# Nanobody changes at a DUF3630 helix and its neighboring loops

A phenylalanine on one of the target's helices marks this binding site, with a lysine and a glutamine about a turn away. A second helix and two loop segments bearing acidic residues complete the surface. The target is a DUF3630 family protein from Gammaproteobacteria, possibly a single domain of it, and the binder is a nanobody.

Target sequence: MNVIYKDERRENGAVKYHVNGLEDSEFFDTLVAFLVKQYNAEIIMRSDGITSRVWQLKINDEILTLEHQEDIGNCFYSNTPAGDSALMQTIASDLESRLKDVPYE

Starting nanobody: QVQLVESGGGLVQAGGSLRLSCAASGYTSGIYIMGWYRQAPGKERELVAGIRSSGGSTYYADSVKGRFTISRDNAKNTVYLQMNSLKPEDTAVYYCAAGDLFNPSGRYWGQGTQVTVSS

This is the structural model for those sequences.
Amino acid sequence: MNVIYKDERRENGAVKYHVNGLEDSEFFDTLVAFLVKQYNAEIIMRSDGITSRVWQLKINDEILTLEHQEDIGNCFYSNTPAGDSALMQTIASDLESRLKDVPYE
Amino acid sequence: QVQLVESGGGLVQAGGSLRLSCAASGYTSGIYIMGWYRQAPGKERELVAGIRSSGGSTYYADSVKGRFTISRDNAKNTVYLQMNSLKPEDTAVYYCAAGDLFNPSGRYWGQGTQVTVSS
């Protein structure tokens, strides 16, 4: 089972990349720190609600949305009109490589 | 770099209890999971228990379920392993480990603490 799960059936055409098994809000913070340090991401928007977090990060000329939902977990996706990008696929592959040996049930 | 320091090991009679502690220090912003492995002489290192950063999800090896409890201090990067109803088979060096998103090929490991259970 892959740690990064791709959800392609969104009504608006967006492709969401979900992090399987690391669903907590603290891991959201870890993902932000990772993207800032590893991908030189710039945080351009932060929205923290009661049950959700939606942040936007700029990497080069592309905007990534990082989203946390209580009872769903953490996901990220491209804000491009195509709803996916080479950058999103690269980040997903990189995370899969780094997280593949996490001890889960 | 992350440094992990274990404490709480020792000698205990069968049926007794011990509590292990592991404190993480250094650049801890990438840690997403912490846990305990153990290695008995002549055996491979095995995962004993793990806990995610938020303390919401835990894992236990079948051999310790119901006897061992992992917990985390949310104010600190410190995890605990409460070991009850200890058996001679639990005798091993116990290693703290931390999964860290900035370490792509592995985990950070502590130096280990000896747990010896006498019959």
């Amino acid at each position: 089972m892959n740690v990064i799960y791709k959800d392609e059936r969104r009504e608006n055409g967006a492709v969401k990349y979900h992090v399987n098994g690391l669903e907590d809000s603290e891991f959201f913070d870890t993902l932000v720190a990772f993207l800032v340090k590893q991908y030189n991401a710039e945080i351009i928007m932060r929205s923290d609600g009661i049950t959700s977090r939606v942040w936007q990060l700029k990497i080069n000329d592309e905007i990534l949305t990082l989203e946390h939902q209580e009872d769903i977990g953490n996901c990220f996706y491209s804000n491009t009109p195509a709803g996916d990008s080479a950058l999103m696929q690269t980040i997903a592959s990189d995370l899969e490589s780094r997280l593949k040996d996490v001890p889960y049930e | 770099q992350v440094q992990l320091v274990e404490s709480g090991g020792g000698l205990v009679q069968a049926g007794g209890s011990l509590r292990l502690s592991c404190a993480a220090s250094g650049y801890t912003s990438g840690i997403y999971i912490m846990g305990w492995y153990r290695q008995a002489p002549g055996k491979e290192r095995e995962l004993v228990a793990g806990i995610r950063s938020s303390g919401g999800s835990t894992y236990y090896a079948d051999s310790v379920k119901g006897r061992f409890t992992i917990s985390r201090d949310n104010a600190k990067n410190t995890v605990y392993l409460q070991m009850n109803s200890l058996k001679p088979e639990d005798t091993a060096v116990y290693y703290c480990a931390a999964g860290d998103l900035f370490n792509p090929s592995g985990r950070y490991w502590g130096q280990g603490t000896q747990v010896t259970v006498s019959s």

None of these binders has been made or assayed, so every structure and outcome is a prediction. Numbering runs sequentially along each chain and follows no antibody scheme. The phenylalanine is target F34. Each candidate changes the binder and is compared with the running best, initially the starting nanobody.

## Candidate 1: Y32T

Y32T, in CDR1, is predicted to be harmful. The tyrosine lies against a hydrophobic cluster formed by target L22, F27, L99 and V102. Threonine reaches only L99 and the pose shifts, suggesting that it is too short to span this patch. The binder keeps Y32.

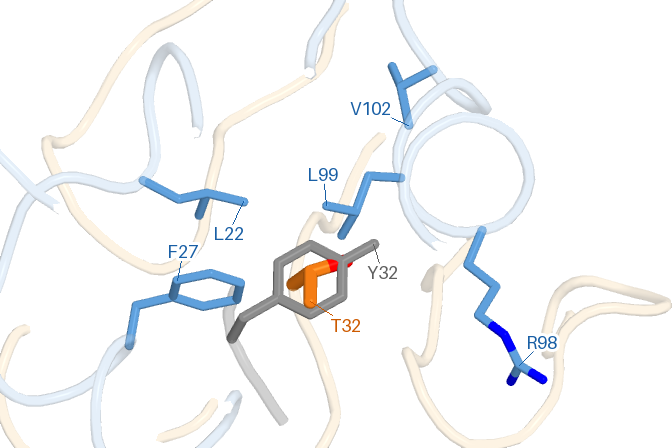
Y32T near target L22, F27, L99 and V102, with the old side chain in gray, the new one in orange and target residues in blue. Throughout, dashed lines are the polar contacts of just the one model drawn; the text goes by what most predictions agree on, which may be fewer bonds.

## Candidate 2: I31N and L101Y

Together, I31N and L101Y are predicted to be very harmful. I31 in CDR1 only grazes target T30, whereas L101 in CDR3 nestles among target T30, F34, L95, R98 and L99 and makes a backbone hydrogen bond to R98. The candidate has no reliable pose and is dropped. Crowding by tyrosine is plausible, though the changes are not separated.

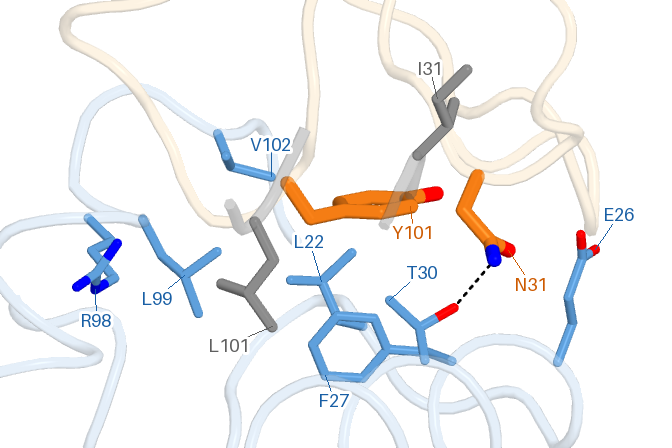
L101Y and I31N near target F27, T30, R98 and L99.

## Candidate 3: Y27D and Y59F

The pair Y27D and Y59F is predicted to be harmless, with no clear gain. In CDR1, aspartate replaces the tyrosine's contact with target K37 by a salt bridge. In CDR2, residue 59 loses its hydroxyl and moves from target E105 to P103. An apparently favorable charge pair brings no net benefit here, and neither change is kept.

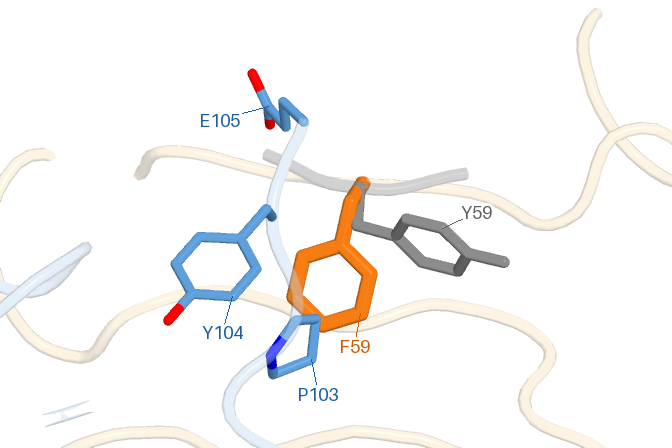
Y59F beside target P103, Y104 and E105.

## Candidate 4: L101F

On its own, L101F is predicted to be very harmful. The leucine sits between the target's helices, and with phenylalanine in its place the complex cannot be modelled with confidence. Both residues are hydrophobic, so the likely problem is the size and rigid shape of the ring. L101 stays.

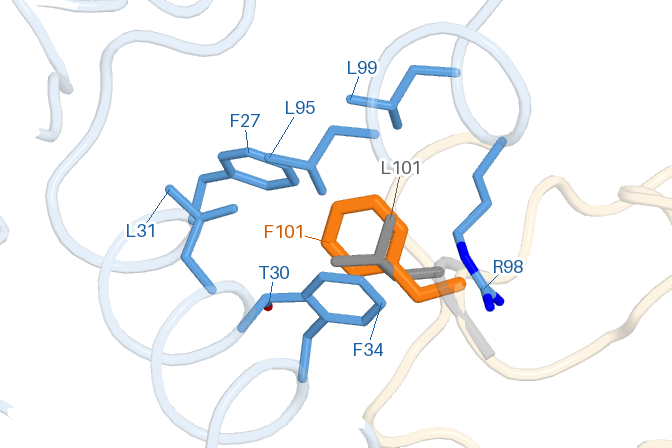
L101F among target F27, T30, F34, L95 and L99.

## Candidate 5: Y27F, Y32R and R107I

Combining Y27F, Y32R and R107I is predicted to be very harmful. The original residues contact target K37, the hydrophobic cluster and target D101, respectively, with CDR3's R107 hydrogen bonding to the D101 backbone. No dependable pose emerges, and the set is discarded. Putting a charge into the cluster could be costly, as could losing that bond.

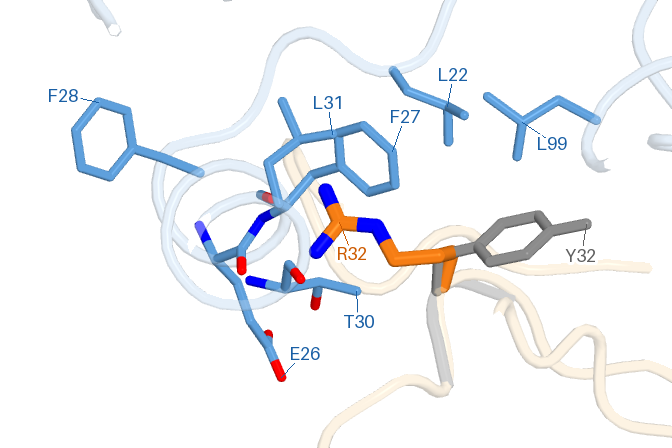
Y32R, laid onto the earlier design's pose, near target L22, F27, T30 and L99.

## Candidate 6: G99F

G99F is predicted to be helpful. This CDR3 glycine has no consistent contact with the target, while phenylalanine rests along target D101, V102 and P103. The ring probably covers loop surface that was going unused. Binder R107 also trades its backbone hydrogen bond with target D101 for a salt bridge. This candidate becomes the running best.

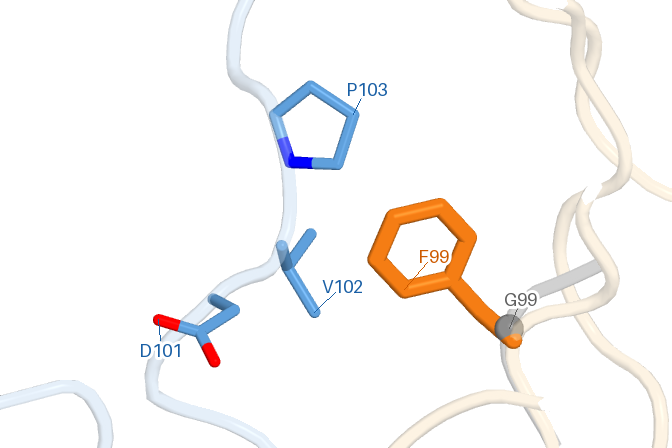
G99F alongside target D101, V102 and P103.

## Candidate 7: S54R, F102Y and P104L

As a group, S54R, F102Y and P104L are predicted to be very harmful. In CDR2, arginine lies against target E26 as serine does, without a salt bridge. In CDR3, tyrosine retains target F34 and K37 but loses the A33 contact and the backbone hydrogen bond to R98, while L104 leans on target R98. Binder F99 and L101 also lose hydrophobic contacts. No single change can be blamed, and none is kept.

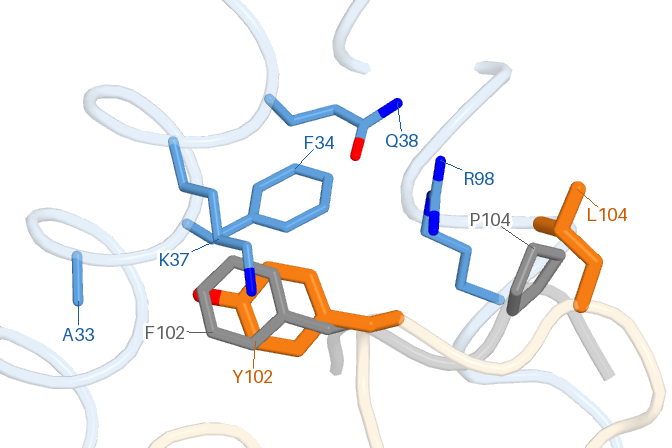
F102Y and P104L near target A33, F34, K37 and R98.

## Candidate 8: R52S

Shortening a CDR2 side chain with R52S is predicted to be harmful. In the running best, the arginine lies against target L22 and forms a salt bridge with D24. Serine only brushes D24, and a new hydrogen bond from binder S54 to that residue apparently fails to compensate. Both reach and charge seem useful, and R52 remains.

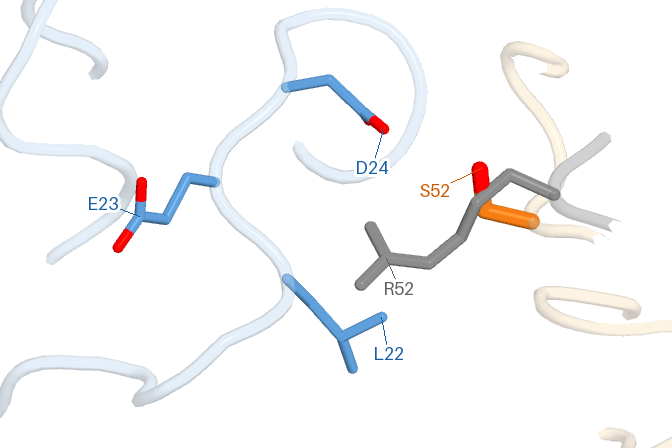
R52S near target L22, E23 and D24.

## Candidate 9: S54D and P104I

S54D with P104I is predicted to be harmful. Residue 54 moves from target E26 to D24, bringing like charges close together. Isoleucine at 104, much like proline, makes only glancing contact with target R98. Repulsion is a reasonable explanation, although the aspartate is not tried alone. The running best stands.

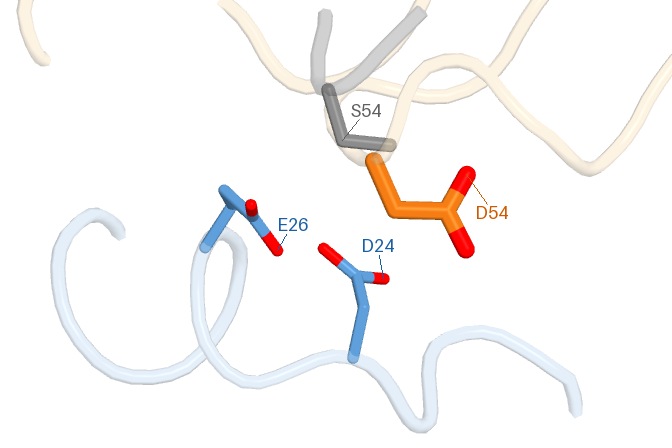
S54D beside target D24 and E26.

## Candidate 10: F99R

F99R is predicted to be very harmful. Arginine hydrogen bonds to the backbone of target D101 but gives up the ring's contact along D101, V102 and P103. Binder F102 also loses its backbone bond to target R98. New polar contacts appear elsewhere, yet this loop seems to favor a broad nonpolar face. F99 is retained.

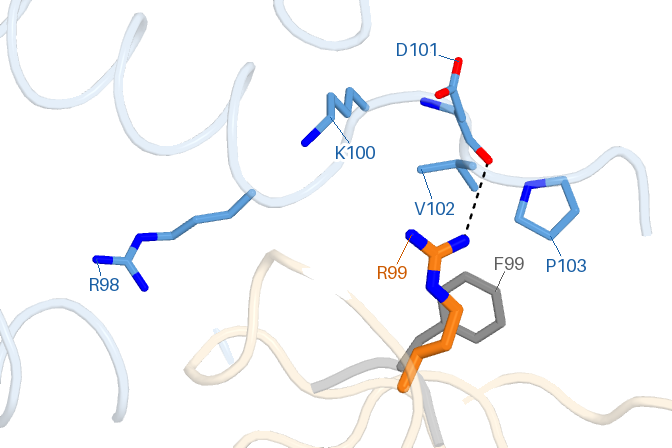
F99R next to target D101, V102 and P103.

## Candidate 11: S57G, L101N and F102P

The combination of S57G, L101N and F102P is predicted to be very harmful. Glycine removes the CDR2 hydroxyl that bonds to target E105, and asparagine puts a polar amide where leucine fits between the helices. Proline lacks both the ring that meets target F34 and a backbone NH to donate toward R98. Any of these could explain why the pose becomes uncertain, and all are dropped.

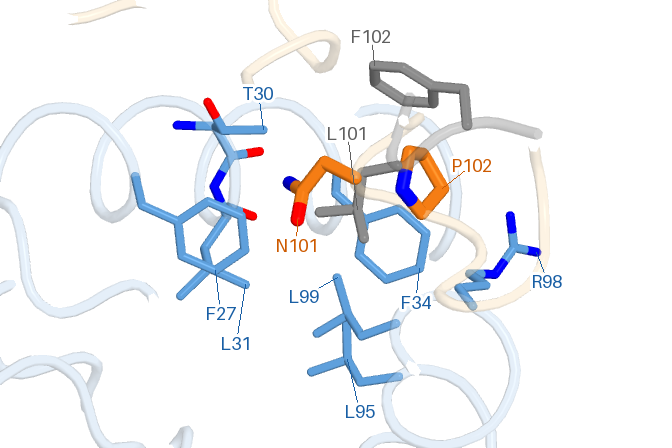
L101N and F102P, laid onto the earlier design's pose, near target T30, F34, R98 and L99.

## Candidate 12: Y32T, R52E and R107M

Y32T, R52E and R107M together are predicted to be very harmful. Threonine leaves the hydrophobic cluster and just skims target T30. Glutamate sets a negative charge beside target D24, and methionine touches target D101 without a salt bridge. The pose shifts, plausibly because several anchors go at once. The running best is unchanged.

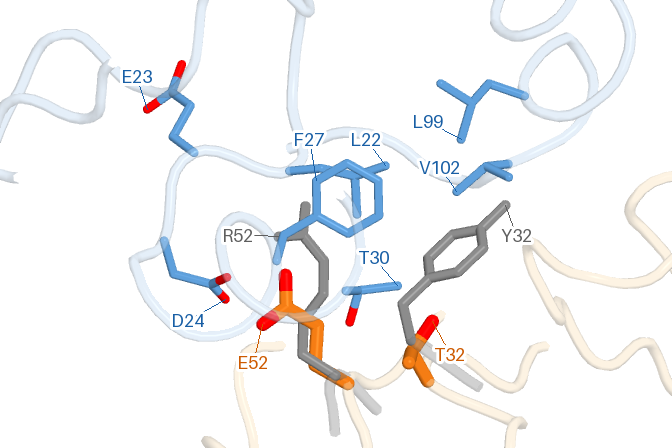
Y32T and R52E near target L22, D24, F27 and T30.

## Candidate 13: S54F and F102L

Pairing S54F with F102L is predicted to be helpful. Phenylalanine offers target E26 a larger surface than serine does. Leucine lets go of target A33 but keeps F34, K37 and the backbone bond to R98, and binder Y59 gains contact with target P103. The contacts do not reveal which change matters more. Both enter the running best.

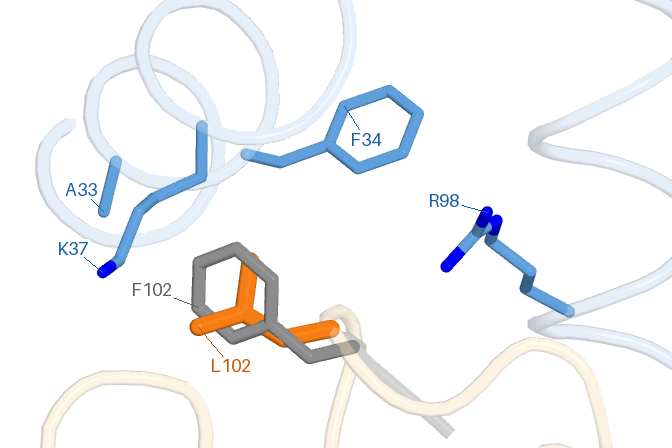
F102L beside target A33, F34, K37 and R98.

## Candidate 14: I33T

I33T is predicted to be harmless but no improvement. The CDR1 isoleucine sits loosely by target L22, V102 and P103, and threonine settles against the latter two. Binder R52 gains a hydrogen bond to the backbone of target G21. Either branched side chain seems adequate, and the running best keeps I33.

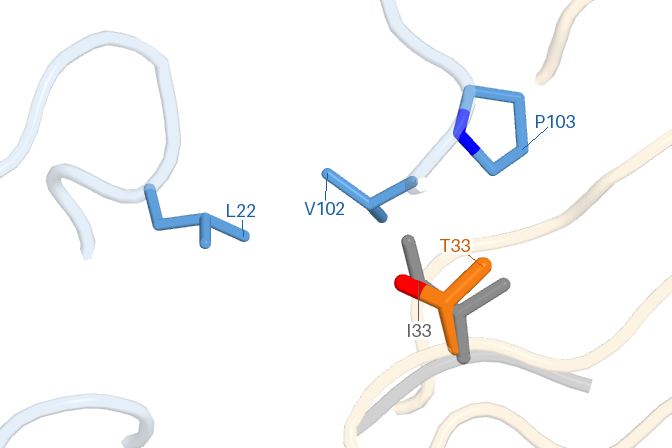
I33T near target L22, V102 and P103.

## Candidate 15: I33T, L101V and L102Q

Taken together, I33T, L101V and L102Q are predicted to be helpful. T33 again meets target V102 and P103. Valine gives up target F27, L31 and L95 but holds T30, F34, L99 and the backbone bond to R98. Glutamine keeps the leucine's contacts and adds hydrogen bonds to target Q38 and the backbone of A33.

Since I33T alone makes little difference, the gain probably involves the CDR3 changes, which are not separated. All three are carried into the running best.

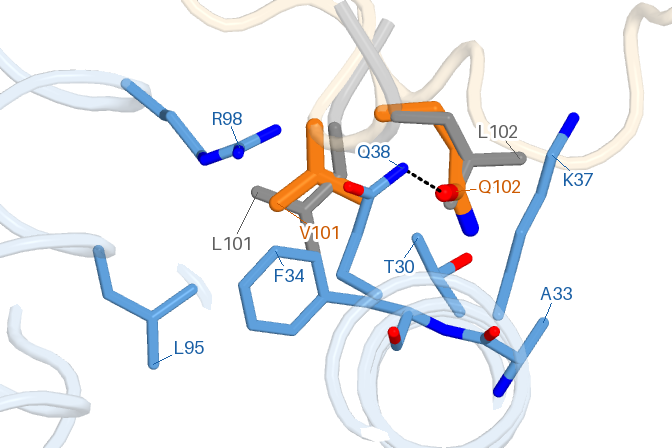
L101V and L102Q among target T30, A33, F34, K37 and Q38.

## Candidate 16: F54R

The single change F54R is predicted to be very harmful. Both side chains lie against target E26, and the arginine forms no salt bridge despite the acidic surroundings. The contacts do not explain so large a loss, though it echoes the result of candidate 7, which also carries R54. F54 stays.

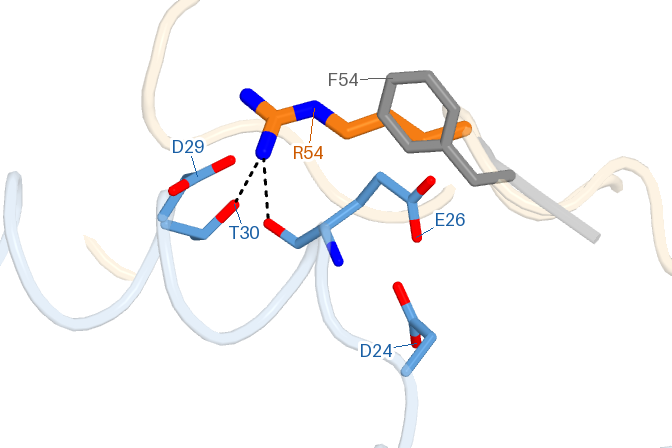
F54R near target D24, E26, D29 and T30.

## Candidate 17: R107G

Removing a side chain with R107G is predicted to be very harmful. The salt bridge and contact with target D101 disappear. Farther away, binder Y32 loses target V102, binder T33 loses target P103, and binder R52 loses its salt bridge with target D24. R107 may therefore steady the wider interface, and it is kept.

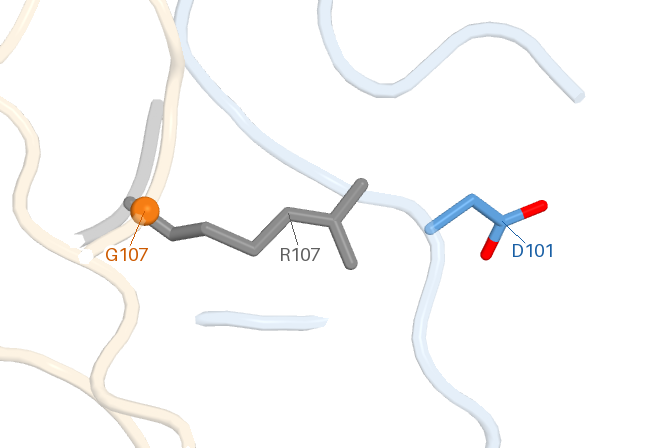
R107G beside target D101.

## Candidate 18: Q102W and P104Q

Q102W with P104Q is predicted to be very harmful. Tryptophan replaces the amide that bonds to target A33 and Q38, and glutamine replaces a proline now resting on target R98. No convincing pose is found. Excess bulk or a more flexible CDR3 could be responsible, and neither change is adopted.

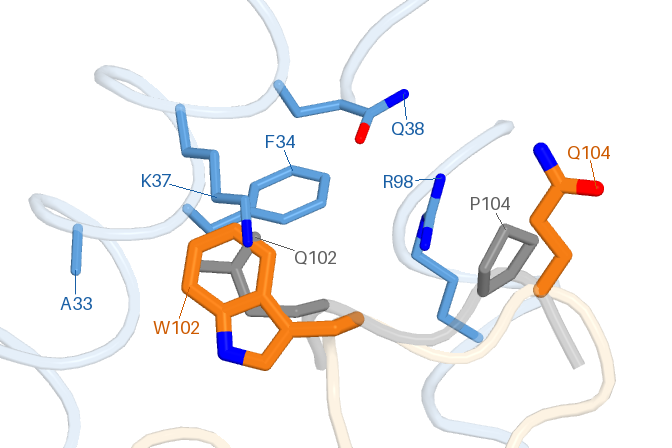
Q102W and P104Q near target A33, F34, K37, Q38 and R98.

## The resulting design

Candidate 15 is the best overall, carrying I33T, S54F, G99F, L101V and F102Q relative to the start. It is predicted to be far better than the starting nanobody, and its interface is modelled with confidence.

Final nanobody: QVQLVESGGGLVQAGGSLRLSCAASGYTSGIYTMGWYRQAPGKERELVAGIRSFGGSTYYADSVKGRFTISRDNAKNTVYLQMNSLKPEDTAVYYCAAFDVQNPSGRYWGQGTQVTVSS

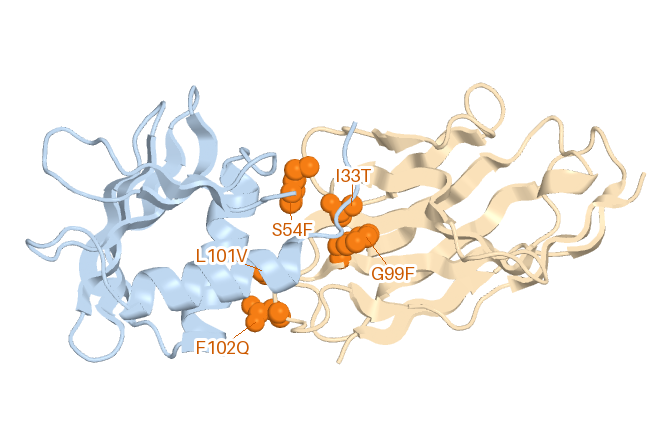
The whole final complex, with the target in pale blue, the binder in pale orange and side chains that differ from the start as orange spheres.

## What this target wants from a binder

Around target F34, the predictions favor a compact aliphatic residue at binder 101, valine or leucine, with a backbone hydrogen bond to target R98. They disfavor aromatic rings there. At binder 102 they favor, as part of a combination, a glutamine that lies along target F34 and K37 while bonding to A33 and Q38.

On the neighboring nonpolar surfaces, the predictions favor aromatic side chains: binder Y32 across target L22, F27, L99 and V102, and binder F99 along the target's D101 to P103 loop. Threonine at 32 and arginine at 99 are best avoided.

Positive charge is favored where it forms a salt bridge, as binder R52 does with target D24 and binder R107 with target D101. Nearby acid alone is not enough: at binder 54 the best design has phenylalanine, and arginine is strongly disfavored. Acidic side chains near target D24 and replacements for binder P104 also look unpromising, although both appear only alongside other changes.